Varying a helical minibinder against a bacterial FCP1 homology domain

The starting design is a 69-residue minibinder that lays two helices against a bacterial FCP1 homology domain-containing protein, mostly along the helix at the end of the target sequence. Every structure and every binding effect described here is a computed prediction, not a measurement.

Target: MECSKTYAVDFDKTLNLAEKYPQLGEPNMRLIGYLSARQQAGDKIILWTCREGDLLNSAVKFCKRYGLEFDAVNDNLRENIEHFNHNSRKVCADYYIDDRNMGFWNLPLTAPPKLQVEERMGIAEYIMRRLAKTE

Starting design: SDAQIAELEELYGMLQWLLSNIRGALREAEQSGDEAEAEQARAEIRIVRALMRRVRRMYRRAMREKAAQ

From the binder's first helix, L11, M14, L15 and L18 cover a largely nonpolar strip formed by target I123, A124, Y126, I127 and L131. From the second, L51, V55 and M58 meet target M128, L131 and T134. Salt bridges border this patch: binder E7 and E10 pair with target R130, binder E44 with target R120, and binder R54 with target E135. Each variant is compared with the baseline, the best design so far. All swaps are in the binder.

The first variant combines G13→S, S20→A and M58→Q, and computed binding stays about level. Methionine 58 rests on target L131, T134 and E135; glutamine still lies against L131 and E135 and hydrogen-bonds to T134 and E135. Binder S13 only grazes target L109, A20 finds no steady partner, and Q4 loses its packing against target T134. Gains and losses may cancel, and the baseline stands.

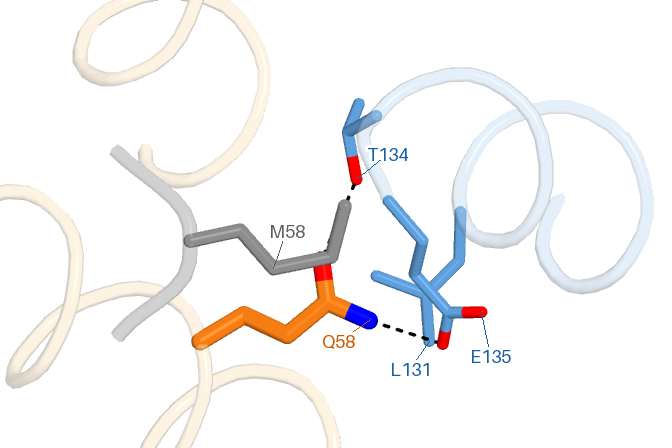
M58→Q beside target L131, T134 and E135, with the old side chain gray, the new one orange and target residues blue. In every panel, a dashed line is a polar contact in that particular model; only those that persist from model to model count as bonds in the text.

With E7→Y and G13→V, predicted affinity falls. Tyrosine cannot reproduce the salt bridge from binder E7 to target R130, and valine is a β-branched residue poorly suited to a helix. The variant cannot be placed reliably on the target, so both explanations are inferences.

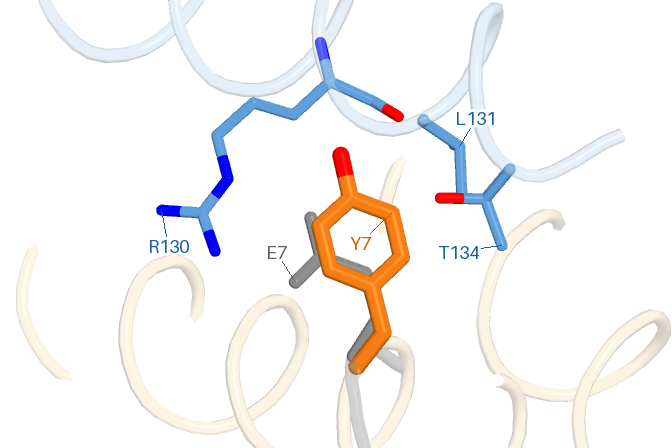
E7→Y near target R130, L131 and T134, with the variant overlaid on the baseline pose.

Computed binding goes down for E44→I with R54→L. These swaps replace the charged partners of target R120 and E135 with hydrocarbon side chains. No dependable complex emerges, plausibly because those charges are left unpaired.

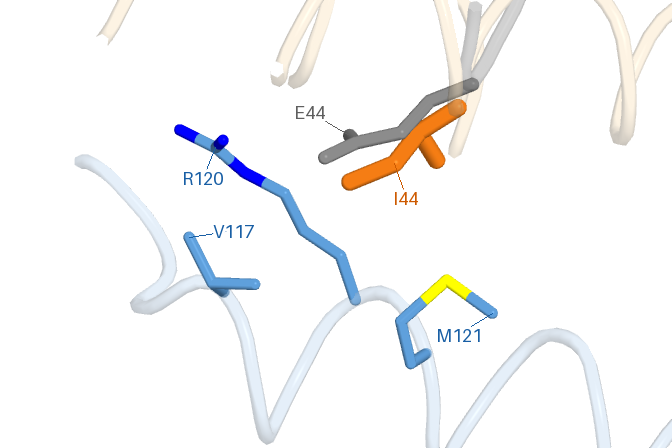
E44→I beside target V117, R120 and M121.

L15→V, L18→A and E37→N together lower predicted affinity. In the baseline, binder L15 touches target I127 and binder L18 nestles among target R120, I123 and A124, while position 37 has no lasting contact. The new pose is uncertain, but shortening both leucines probably leaves gaps.

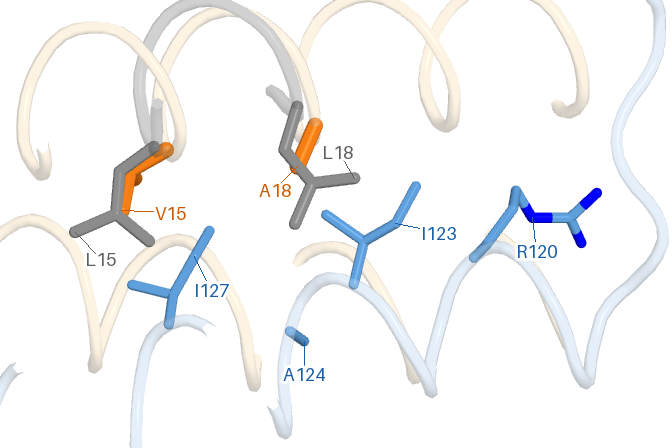
L18→A and L15→V with target R120, I123, A124 and I127.

Next come L18→V, S20→N and E28→D, and computed binding goes down. Valine has less reach than leucine toward target I123 and A124. Binder S20 has no steady contact to lose and E28 only brushes target K114, so suspicion rests on position 18, though the binding mode is unresolved.

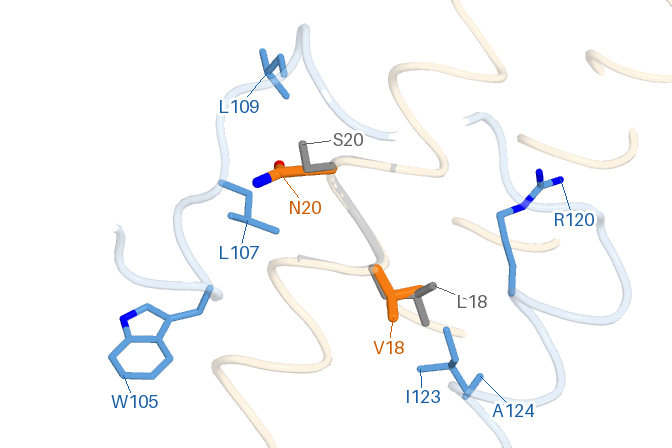
L18→V and S20→N, overlaid on the baseline pose, with target W105, L107, L109, R120, I123 and A124.

Pairing E39→R with M58→Q leaves predicted affinity essentially unchanged. Position 39 stays clear of the target with either charge. Binder Q58 hydrogen-bonds to target T134 and E135 but gives up methionine's contact with L131, and binder Q4 and L8 no longer pack against target T134. The baseline is kept.

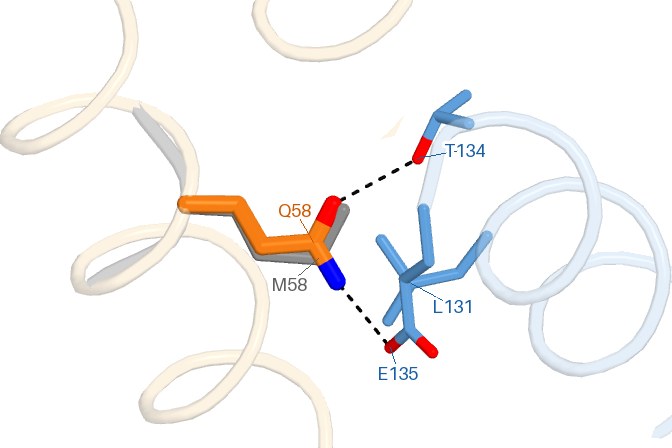
M58→Q with target L131, T134 and E135, the old binder overlaid on the new pose.

Under L11→F and L15→E, predicted affinity falls. Both leucines lie against target I127, and binder L11 also reaches target R130 and L131. The model settles on no clear arrangement; a rigid ring may crowd this spot, and a carboxylate would be costly to bury beside isoleucine.

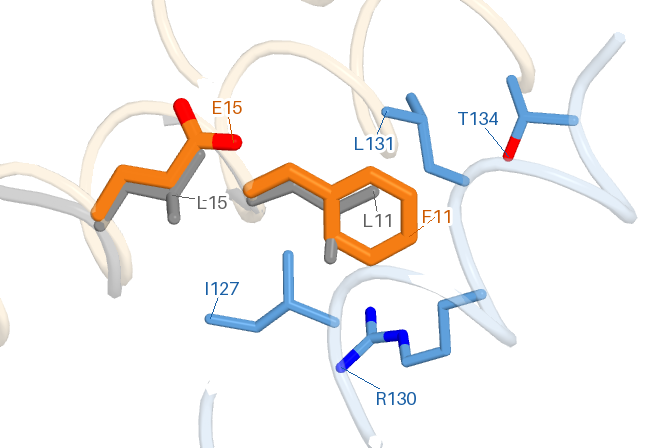
L11→F and L15→E, overlaid on the baseline pose, with target I127, R130, L131 and T134.

G13→S with M58→Q makes little difference to computed binding. Binder Q58 again trades a nonpolar contact with target T134 for hydrogen bonds to T134 and E135, while binder S13 has no steady partner. Binder W17 picks up target L109, but binder I22 slips off target R120. Neither swap is adopted here.

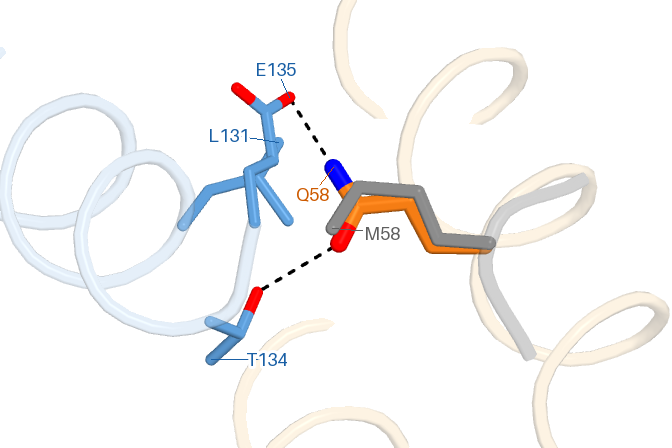
M58→Q next to target L131, T134 and E135.

The variant with W17→L and E44→R sends computed binding down. Leucine replaces the tryptophan resting on target L115, and arginine puts a positive charge where glutamate pairs with target R120. Repulsion is a reasonable guess, although there is no trustworthy pose to check.

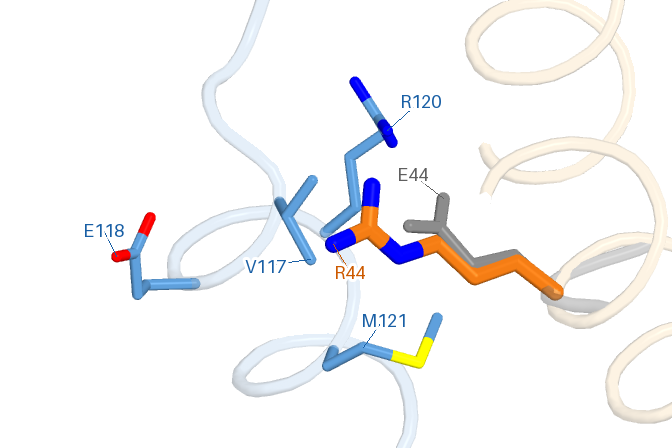
E44→R, overlaid on the baseline pose, with target V117, E118, R120 and M121.

Predicted affinity falls with L18→I and S20→G. Isoleucine matches leucine's size but branches nearer the backbone, so it may fit less well among target R120, I123 and A124. Glycine also tends to loosen a helix. The docking is unclear, and either swap could be responsible.

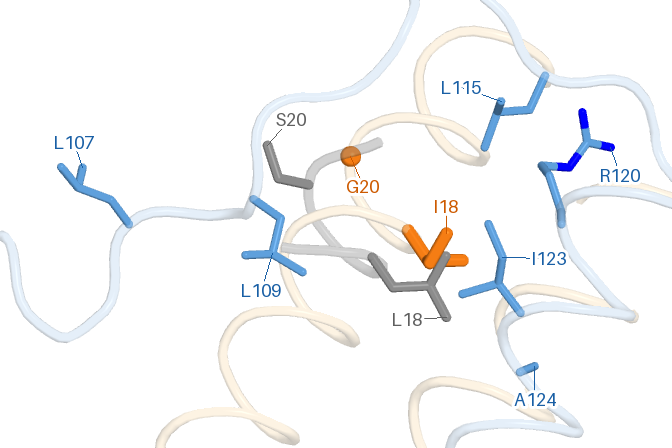
L18→I and S20→G with target L107, L109, L115, R120, I123 and A124.

For G13→S, S20→A and E37→R, computed binding holds roughly steady. Binder S13 skims target L109, and positions 20 and 37 remain unengaged, which probably explains their tolerance. Binder W17 gains target L109, while binder L11 and I22 lose target I127 and R120 respectively. The starting design remains the baseline.

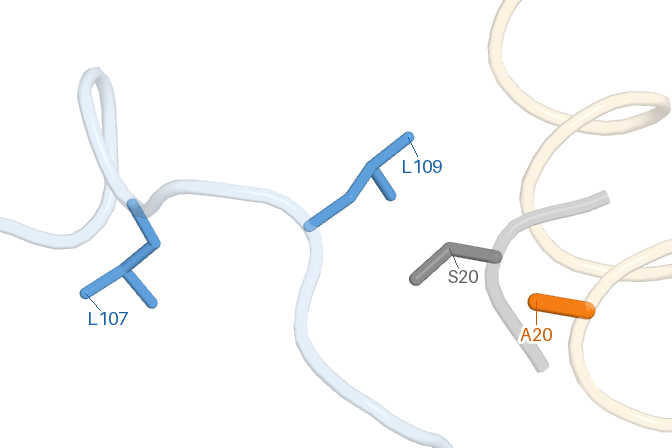
S20→A near target L107 and L109.

L18→H plus N21→S brings predicted affinity down. A polar ring replaces the leucine beside target I123 and A124, and serine shortens the side chain lying on target L115. Both could loosen the fit, but the geometry is too uncertain to tell.

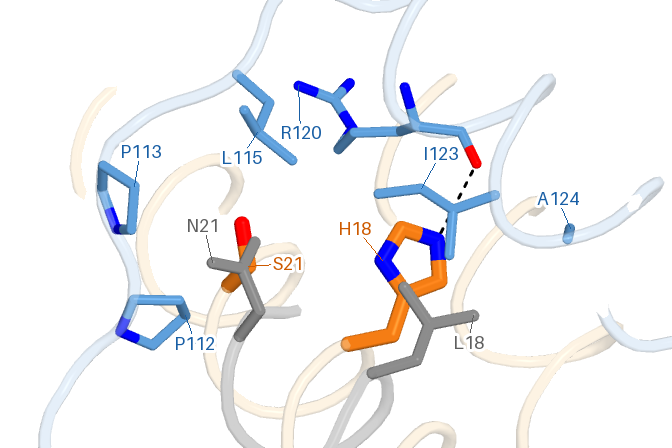
L18→H and N21→S with target P112, P113, L115, R120, I123 and A124.

With Q4→D and E44→S, computed binding goes down. Aspartate is shorter than the glutamine that hydrogen-bonds to the backbone of target T134, and serine cannot form a salt bridge with target R120. No reliable pose is found, perhaps because anchors at both ends of the patch are disturbed.

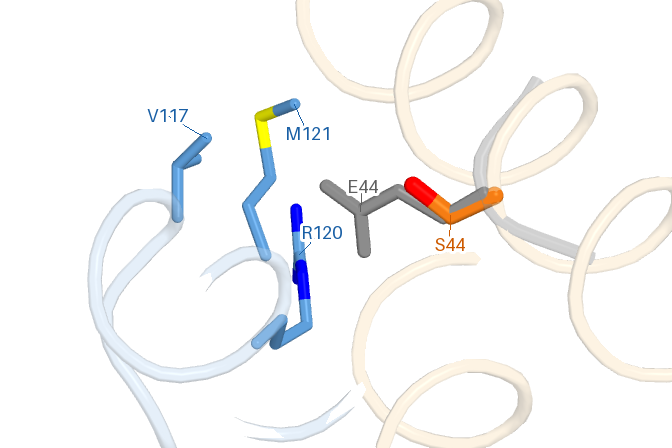
E44→S beside target V117, R120 and M121.

A6→R, E10→L and N21→E go in together, and predicted affinity rises. The binder shifts on the target. Position 10 gives up its salt bridge to target R130 and, as leucine, settles against target M29 and Y66, while binder W17 now meets target R30, G33 and Y34. Binder E21, whose predecessor lay on target L115, just grazes target R30, and binder R6 has no steady partner. Engaging this second surface may explain the gain, though no swap is tested alone. This becomes the baseline.

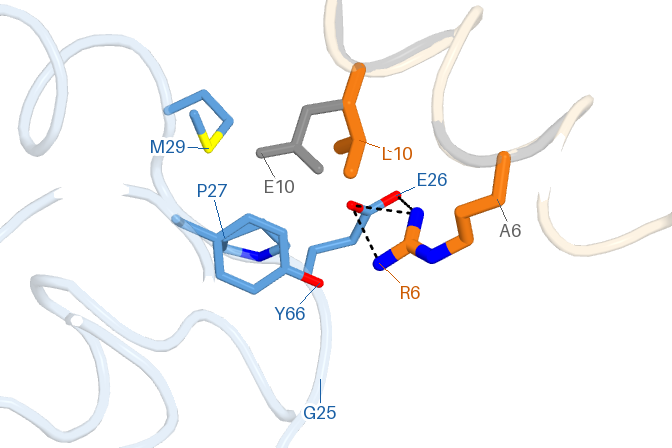
E10→L and A6→R with target G25, E26, P27, M29 and Y66, the old binder overlaid on the new pose.

G13→S and M58→Q return on this background, and computed binding goes up. Where glycine had no steady contact, serine hydrogen-bonds to the backbone of target M29. Binder Q58 makes its familiar bonds to target T134 and E135. Binder R6 also bonds to the backbone of target R65, despite their like charges, while binder L10 leaves target Y66. The same pair was neutral earlier, which suggests that the shifted pose is what gives serine a useful partner. Both swaps join the baseline.

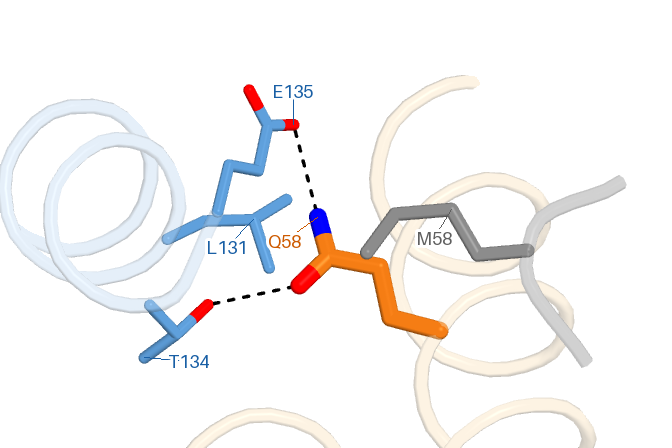
M58→Q among target L131, T134 and E135.

After S13→P and E21→K, predicted affinity falls sharply. Proline removes the hydroxyl that bonds to target M29 and is likely to distort the helix. In this baseline binder E21 bonds to the backbone of target L115, and lysine would bring a positive charge near target K114 and R120. With no credible pose, these effects cannot be separated.

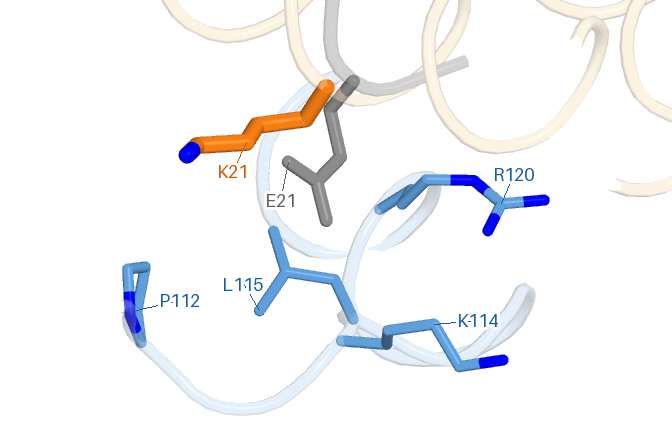
E21→K with target P112, K114, L115 and R120.

Computed binding goes up with W17→A and V55→A. The alanines keep their predecessors' contacts, with target Y34 and L131 respectively. Binder S13 now also nestles against target M29, binder E21 gains a salt bridge to target R38, and binder Q58 bonds to the backbone of target L131. Binder R54 and Q58 lose their polar links to target E135. Less bulk may let the helices sit closer, and both swaps are carried forward.

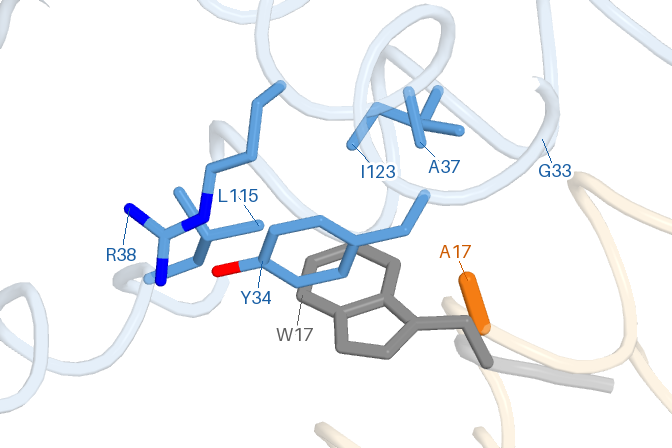
W17→A with target G33, Y34, A37, R38, L115 and I123.

E44→W with R61→A drives predicted affinity far down. Tryptophan spreads over target R120, M121 and A124 but cannot keep the salt bridge to R120. Binder E21 switches from target R38 to R120, and binder L18 loses target A124. Binder R61 had only brushed target E135, so the lost charge and added bulk at 44 seem the likelier cause. The baseline stays.

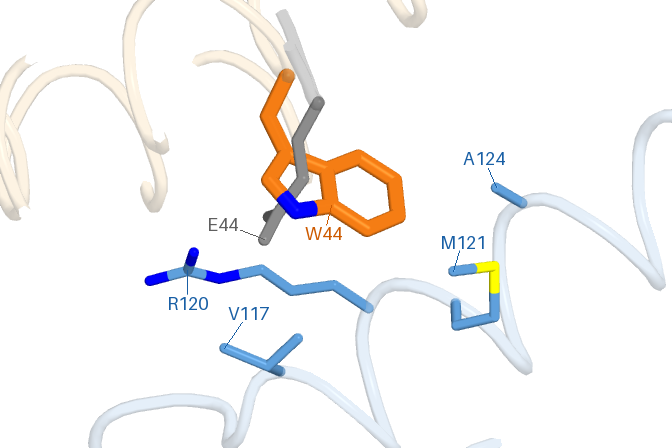
E44→W against target V117, R120, M121 and A124.

With L18→F and Q40→R, computed binding goes down steeply. Phenylalanine may be too large for leucine's place among target R120, I123 and A124, and arginine adds charge where glutamine rests on target V117. The variant lacks a well-defined pose and is set aside.

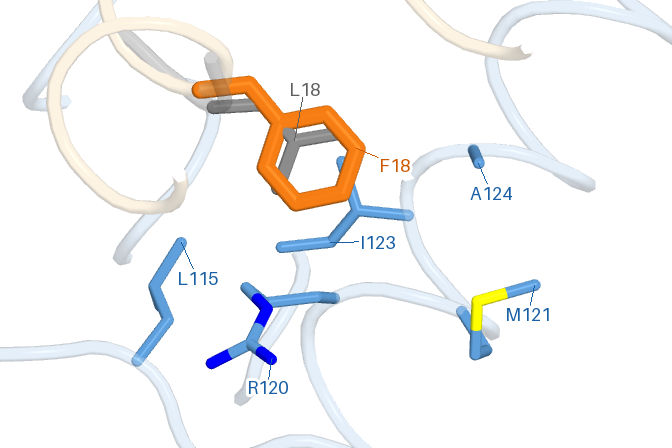
L18→F with target L115, R120, M121, I123 and A124.

The best design carries A6→R, E10→L, G13→S, W17→A, N21→E, V55→A and M58→Q. Its modelled interface is confident, and its predicted affinity is far above that of the start.

Final design: SDAQIRELELLYSMLQALLSEIRGALREAEQSGDEAEAEQARAEIRIVRALMRRARRQYRRAMREKAAQ

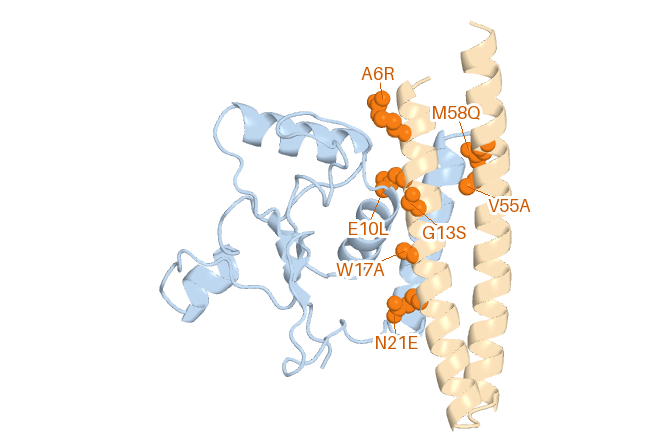
The final complex, with the target pale blue, the binder pale orange and side chains that differ from the start as orange spheres.

Against this target, the predictions favor a nonpolar core of binder L11, M14, L15, L18 and L51 over the strip from target I123 to L131. Leucine looks especially well suited to position 18, since every variant with a smaller, β-branched, polar or aromatic replacement has lower predicted affinity, though always alongside other swaps. Around the core they favor glutamates at binder 7, 21 and 44, facing target R130, R38 and R120, and glutamine at 58 is accommodated near the target's end.

They also favor reaching the surface around target M29 and Y34, with leucine at binder 10 and serine at 13, and keeping side chains small at 17 and 55. Binder positions 20, 37 and 39 tolerate some change but offer no evident gain. The predictions argue against removing or reversing the charge at 44, placing charges or large rings in the leucine core, and putting proline in the first helix.